# Designing a nanobody against Tpk1

The target was Tpk1 from Arundo donax: MGNINVLHLFPNVKIVLLSDDCLIFLLPKTHRHEIHIERLVEGPHCGLIPIGMPSTGTTATGLRWNLDNASMSYGGLISTSNIVEEDTVTITSDSDLIWTISLRN

The starting nanobody, numbered sequentially along its chain, was: QVQLVETGGGLVQTGGSLRLSCKASGRTSSLKDMGWFRQAPGKERDFVAKIIFFPNILTYADSVKGRFTISRDNASNMVYLLMNNLKPEDTAVYYCAARLTITFDIDNPEYYDYWGQGTQVTVSS

In silico complex, binder last:
Amino acid sequence: MGNINVLHLFPNVKIVLLSDDCLIFLLPKTHRHEIHIERLVEGPHCGLIPIGMPSTGTTATGLRWNLDNASMSYGGLISTSNIVEEDTVTITSDSDLIWTISLRN
Amino acid sequence: QVQLVETGGGLVQTGGSLRLSCKASGRTSSLKDMGWFRQAPGKERDFVAKIIFFPNILTYADSVKGRFTISRDNASNMVYLLMNNLKPEDTAVYYCAARLTITFDIDNPEYYDYWGQGTQVTVSS
Repeated sequence: MGNINVLHLFPNVKIVLLSDDCLIFLLPKTHRHEIHIERLVEGPHCGLIPIGMPSTGTTATGLRWNLDNASMSYGGLISTSNIVEEDTVTITSDSDLIWTISLRN
Repeated sequence: QVQLVETGGGLVQTGGSLRLSCKASGRTSSLKDMGWFRQAPGKERDFVAKIIFFPNILTYADSVKGRFTISRDNASNMVYLLMNNLKPEDTAVYYCAARLTITFDIDNPEYYDYWGQGTQVTVSS
């Protein structure tokens, strides 16, 4: 497991963090996201973490353990040990999410 | 410097389709994403869609999800916006935008470094 730096984001500033082992990216709740996985570089390990407020409905596809309108809470049940299964991951939520994905080599 | 040129706008009937194109030229290797904003008369510029080049993430405003598709041809530095099932409320000048850094507020035009001149899309009843 490599070094991961995750900053708690304040309302006016967000930081995308990169490390040797991982990409970390913010997915705002007001939008729909399609993540096109570059399998030679990204994965297979990934995660979704709600921030700001608990999610009462997160839907994610293209993962080994998909989410179907799932509840997720800050510090509670979250999807931090998932695996990308398909070339495209789709994500919608009622909360801002952090997307994390491992980097190969 | 980067220059952005939009094409593909025009007049279309409700329910119709258009494809907008944006060609990026100049020092394009430093760009991190490209996207589309639109501005209706008397309104602010609104986010429509964008594509981050790496990680490869496509993001859509709620108002256009399921109807619009953004795509990129990396070899030609072209970004496209396929607009289906157009409605009169989609009438606007559509602007291509690009930036050198991925920053927080993706809806805010202030954080985009380069802009095209815009192309008019008019959807008639």

All structures and binding effects described here were predicted by computation, and none was measured in a laboratory.

## The CDR2 and CDR3 contacts

The first variant, I57T + F104H + D107E, was predicted to diminish binding severely. In the starting design, I57 of CDR2 had rested against target F25 and I35. In CDR3, F104 had lain against target P11 and L26, and D107 had hydrogen-bonded to target H31. The variant could not be placed reliably on the target. Making two hydrophobic residues more polar plausibly weakened their packing, although the longer acid at 107 may also have contributed. The starting design remained the parent.

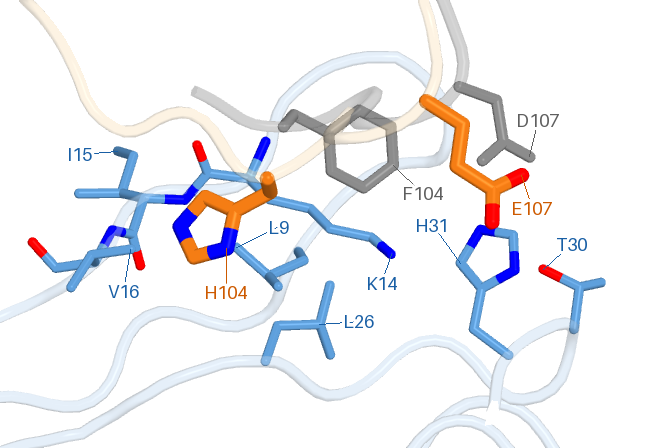
F104H + D107E, laid onto the parent's pose near target V16, L26 and H31, with old side chains in gray, new ones in orange and target residues in blue. Here and below, any dashes link polar atoms that lie close in one sampled model; a bond that most other predictions lack is treated as absent in the text.

With L58F, the score was essentially unchanged. This CDR2 residue paired its backbone with that of target E34 and leaned its side chain on target H36, and phenylalanine did both as leucine had. Backbone hydrogen bonds can survive a change of side chain, which may explain the tolerance. Nearby, binder F54 lost touch with target V41. The mutation was not kept.

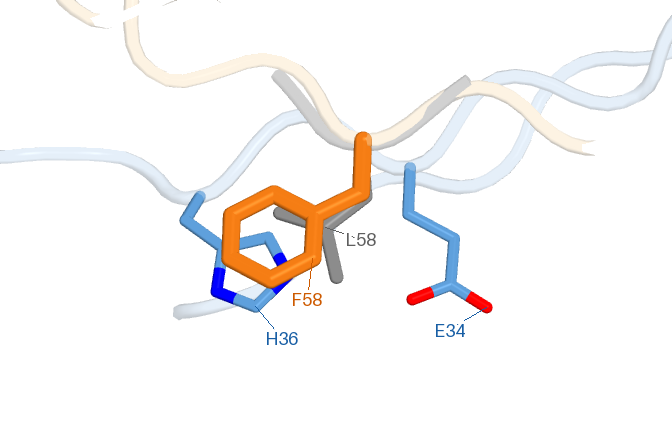
L58F beside target E34 and H36.

The modelled interface deteriorated sharply with P55S. The CDR2 proline had sat against target L23, whereas the serine variant had no dependable binding position. Proline offers a nonpolar ring and also restricts the backbone, so a small, polar, more flexible serine may have cost both the contact and the shape of the loop. Proline stayed.

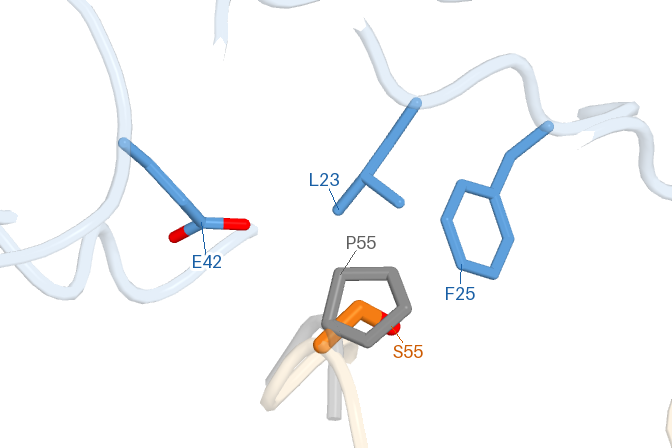
P55S with target L23, F25 and E42.

D105N, in CDR3, was superior by the score. The aspartate had made no persistent contact with the target, but the asparagine settled against target P11 and formed a backbone-to-backbone hydrogen bond with it. Binder F104 also reached target P28, while binder F54 left target V41. Since the new bond used the backbone, the benefit was probably indirect: a neutral amide is easier than a charged carboxylate to withdraw from water, perhaps letting the loop lie closer. This variant became the parent.

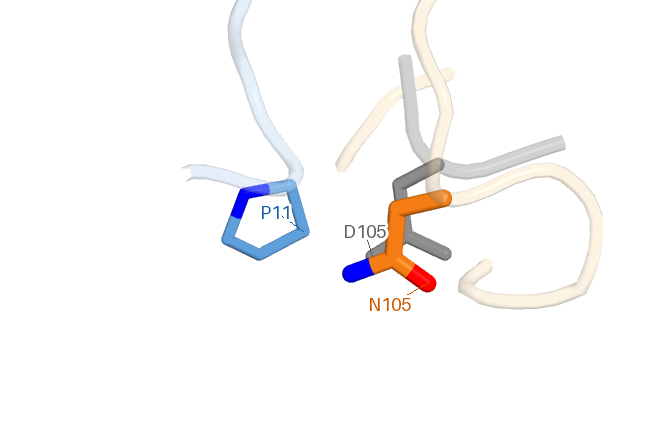
D105N next to target P11.

## The L23 patch, the N12 loop and H36

F54N + P55I + T103A was far inferior by the score. In the new parent's CDR2, F54 touched target L23, and P55 touched both L23 and F25 of the target. T103, in CDR3, lay against target N12 and V13. No trustworthy complex emerged for the variant, which was dropped. The earlier serine result made the loss of proline a suspect, but the removal of an aromatic ring and the trimming of threonine could not be assessed separately.

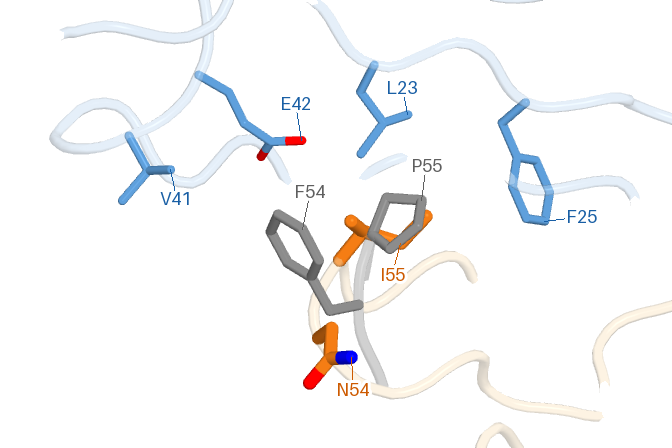
P55I and F54N, laid onto the parent's pose beside target L23, F25, V41 and E42.

T103R left predicted binding about where it was. Arginine kept the threonine's contact with target N12 and added a hydrogen bond to that residue's backbone, but it no longer rested on target V13. Binder I102 also lost a backbone hydrogen bond with target I15. Gains and losses may have cancelled, a reminder that a new hydrogen bond has to be weighed against changes elsewhere in the loop. The parent kept T103.

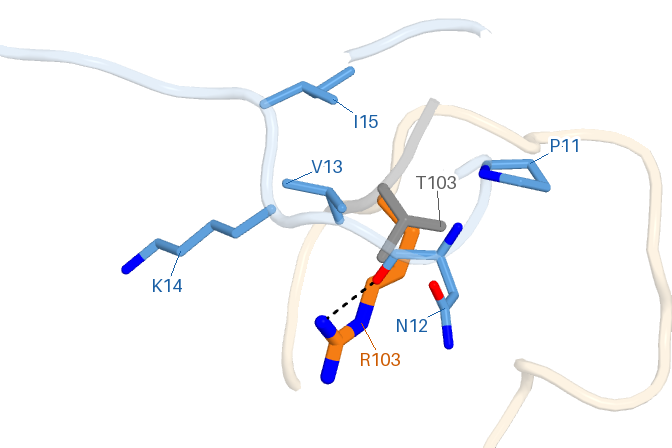
T103R along the target segment from P11 to I15.

N56D was predicted to diminish binding greatly. The CDR2 asparagine had lain against target H36 and shared a backbone hydrogen bond with it, while the aspartate variant found no convincing fit. The two side chains are almost the same shape, so charge was the likely cause. Target E34 and E38 flank H36 in the sequence and may make this region unwelcoming to another acid. The mutation was discarded.

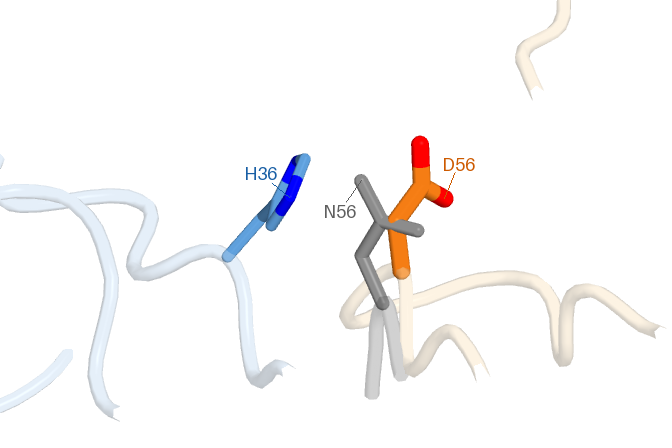
N56D beside target H36.

The modelled interface deteriorated with F54V. Phenylalanine had reached target L23, but valine held no lasting contact with the target, and the backbone bond between binder I102 and target I15 disappeared as well. Valine is hydrophobic too, yet it was presumably a poor substitute for the long, flat aromatic side chain. F54 was retained.

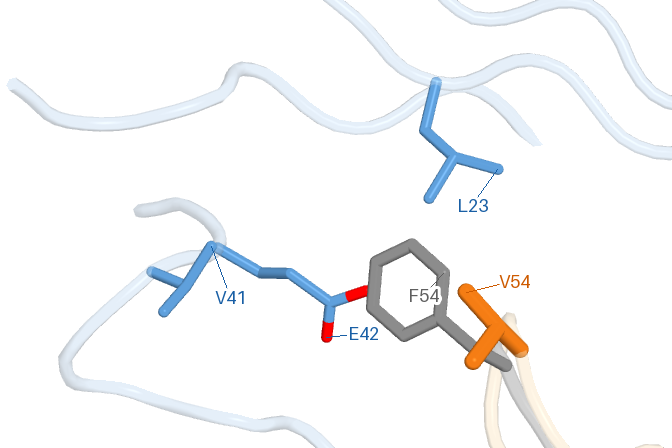
F54V with target L23, V41 and E42.

For F53L + T103N + F104I, the prediction was a large loss of binding. F53, in CDR2, had had no regular partner on the target, and T103 had touched target N12 and V13. F104 had been deeply engaged, nestling among target P11, I15, L26, P28 and D96 and bonding to the backbone of P11. The variant's placement was too uncertain to read contacts from. Exchanging that broad ring for a branched isoleucine was a plausible cause, though it was never tested alone. The parent stood.

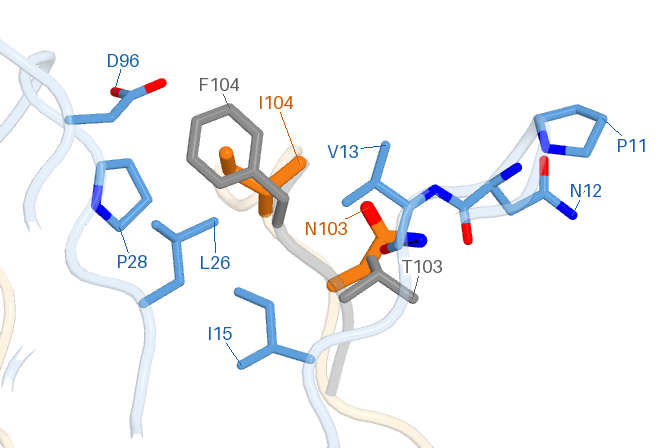
F104I and T103N among target P11, N12, V13, I15, L26, P28 and D96.

F54L was heavily inferior by the score and was also set aside. The parent's ring had contacted target L23, but with leucine the nanobody had no well-defined position. Together with the valine result, this suggested that position 54 needed aromatic shape as well as hydrophobicity. The contacts did not explain why leucine fared worse than the smaller valine.

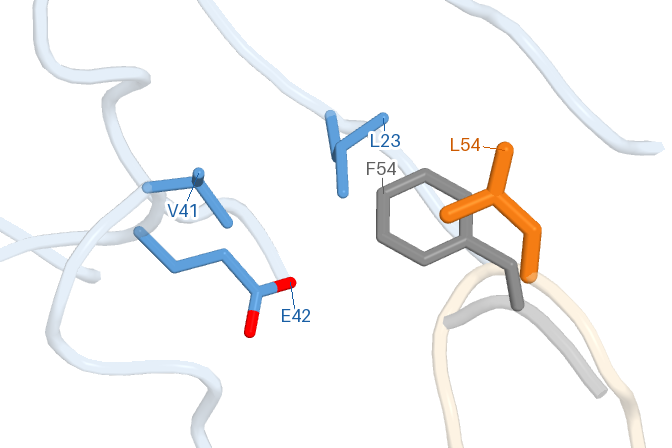
F54L with target L23, V41 and E42.

## The CDR2 strand and its neighbours

N56K was predicted to boost binding. Lysine preserved the asparagine's backbone hydrogen bond and packing with target H36, so the contacts alone did not account for the gain. Charge offered a reading consistent with both mutations here: near the target's glutamates, negative aspartate was disfavored and positive lysine favored. No salt bridge appeared, so any such attraction would have acted at longer range. The variant became the parent, carrying K56 and N105.

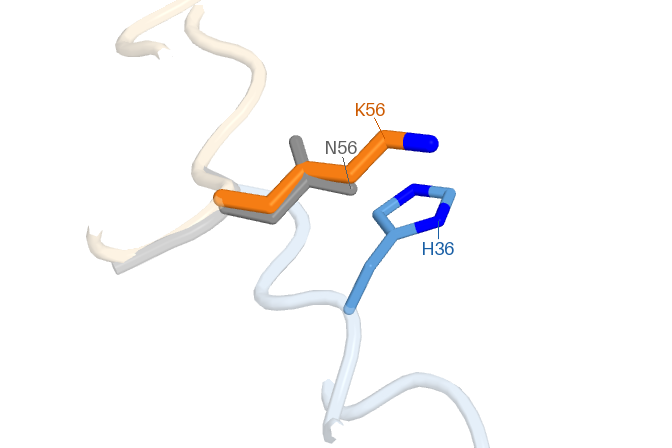
N56K beside target H36.

The modelled interface improved with F53Y + L58F + T101S. Y53, like the phenylalanine before it, made no sustained target contact, and F58 kept the backbone bond to target E34 and the packing on target H36. In CDR3, S101 gave up the threonine's contact with target K14. Binder F104 gained K14 as a partner while leaving target P28, and binder I102 lost both its packing and its backbone bond with target I15.

These shifts gave no clear reason for the improvement. L58F had been neutral alone, but in an earlier parent, so none of the three mutations could be singled out. All were carried forward into the new parent.

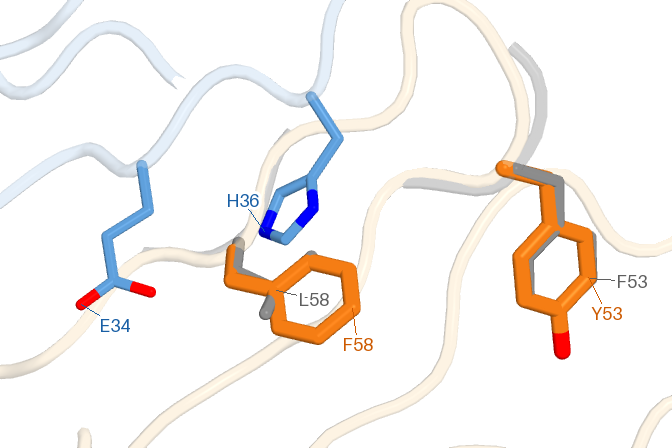
L58F and F53Y, with target E34 and H36.

## Around target H31 and H33

D107A was inferior by the score. The CDR3 aspartate had hydrogen-bonded to target H31, whereas alanine only grazed it. Binder N105 picked up a contact with target P28, evidently without making up the difference. A carboxylate can accept a hydrogen bond from histidine and a methyl group cannot, which probably explained the loss. The parent kept D107.

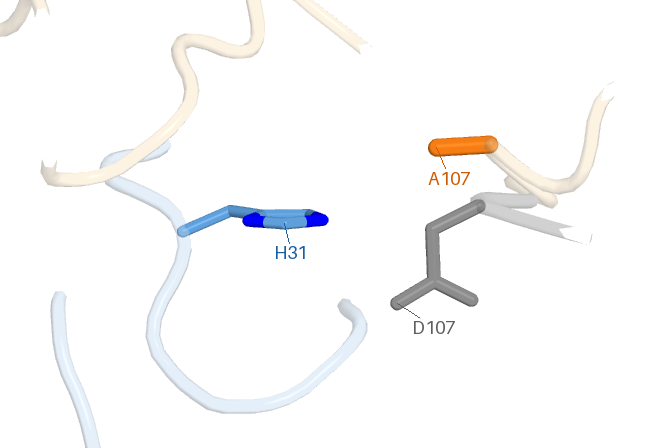
D107A next to target H31.

T59V was predicted to diminish binding drastically. The CDR2 threonine had lain against target H31 and H33 and hydrogen-bonded to H33. Valine still touched both histidines, but the hydrogen bond was gone. Because valine is close to threonine in shape, with a methyl in place of the hydroxyl, this was an unusually clean comparison. It suggested that the hydroxyl mattered and that filling the space was not enough. Threonine stayed.

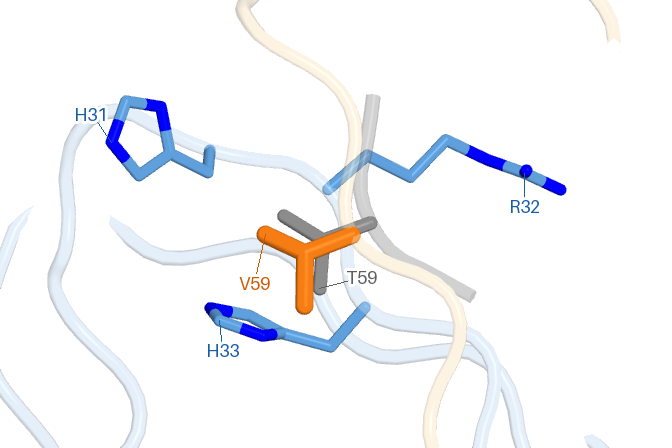
T59V with target H31, R32 and H33.

The modelled interface deteriorated greatly with T59F + T103I + Y111R, and the variant was not adopted. In the parent's CDR3, T103 had only brushed target K14 and Y111 had only brushed target N12, while T59 had held its packing and hydrogen bond at the target histidines. The variant yielded no credible binding arrangement. Phenylalanine at 59 lacked the hydroxyl and may have crowded the site, although effects of the other two mutations could not be excluded.

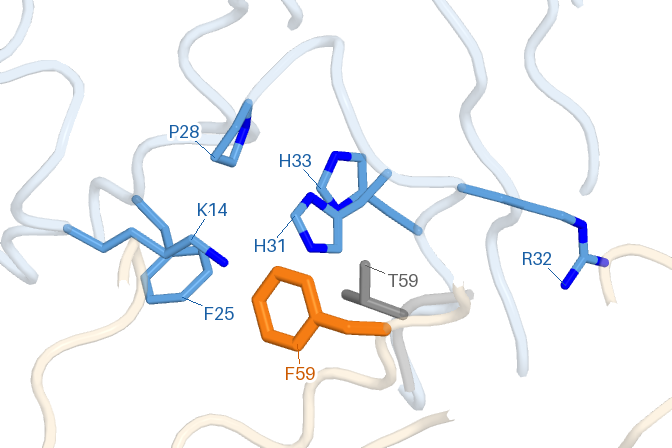
T59F near target F25, P28, H31, R32 and H33, with target K14 also drawn.

T59A scored as far inferior to the parent. Alanine lost the hydrogen bond to target H33 and kept only glancing contact with target H31, R32 and H33, while binder F104 slipped away from target K14. Smaller, similar-sized and larger replacements for threonine had thus all accompanied large losses, and the missing hydroxyl was their simplest common explanation. The parent was retained.

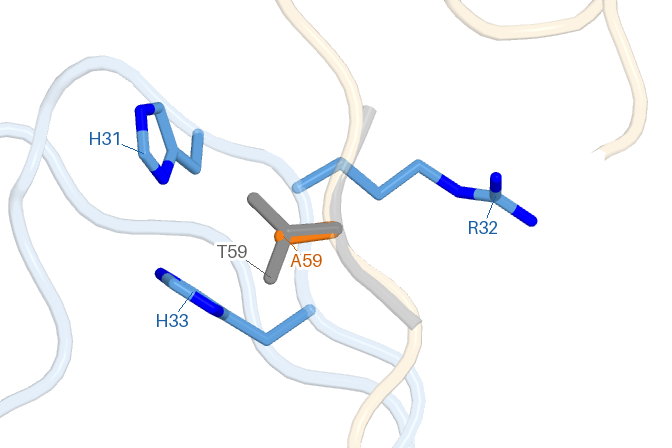
T59A with target H31, R32 and H33.

## What Tpk1 wants from a binder

The best design overall carried F53Y + N56K + L58F + T101S + D105N. It was far superior to the starting nanobody by the score, and its interface was modelled with confidence.

Its sequence was: QVQLVETGGGLVQTGGSLRLSCKASGRTSSLKDMGWFRQAPGKERDFVAKIIYFPKIFTYADSVKGRFTISRDNASNMVYLLMNNLKPEDTAVYYCAARLSITFNIDNPEYYDYWGQGTQVTVSS

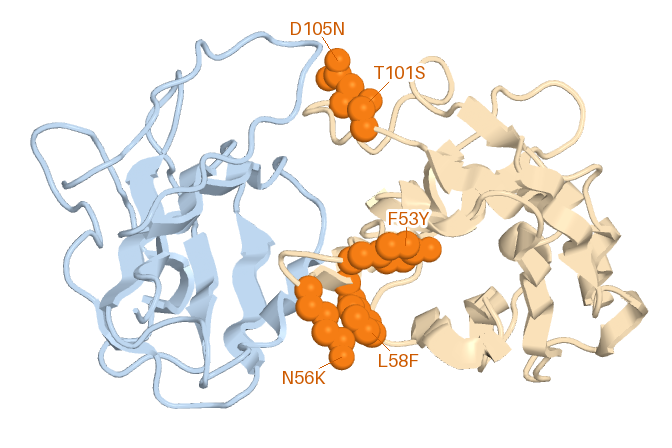
The final complex, with the target in pale blue, the binder in pale orange and side chains that differ from the start as orange spheres.

The predictions favored a binder that paired with a target strand, with the backbones of binder K56, F58 and Y60 bonded to target H36, E34 and R32 respectively. Along this stretch, position 56 did best with positive lysine, and position 58 accepted leucine or phenylalanine. Position 59 called for threonine, whose hydroxyl could bond to target H33.

Beside the strand, the models favored nonpolar cover for target L23 and F25. Aromatic F54 and rigid P55 were each sensitive to replacement, and binder I52, I57 and I102 also lay against target F25. In CDR3, F104 ended up against target V13, K14 and L26, though its importance was tested only in combinations. Neutral asparagine was preferred to aspartate at 105 and, in the final model, hydrogen-bonded to target N12. Aspartate was preferred to alanine at 107, where it bonded to target H31, a residue also enclosed by binder F47, T59 and I106.

The predictions argued against aspartate at binder positions 56 and 105, aliphatic substitutes for F54, giving up the proline at 55, and removing the polar groups at 59 and 107 that met the target's histidines.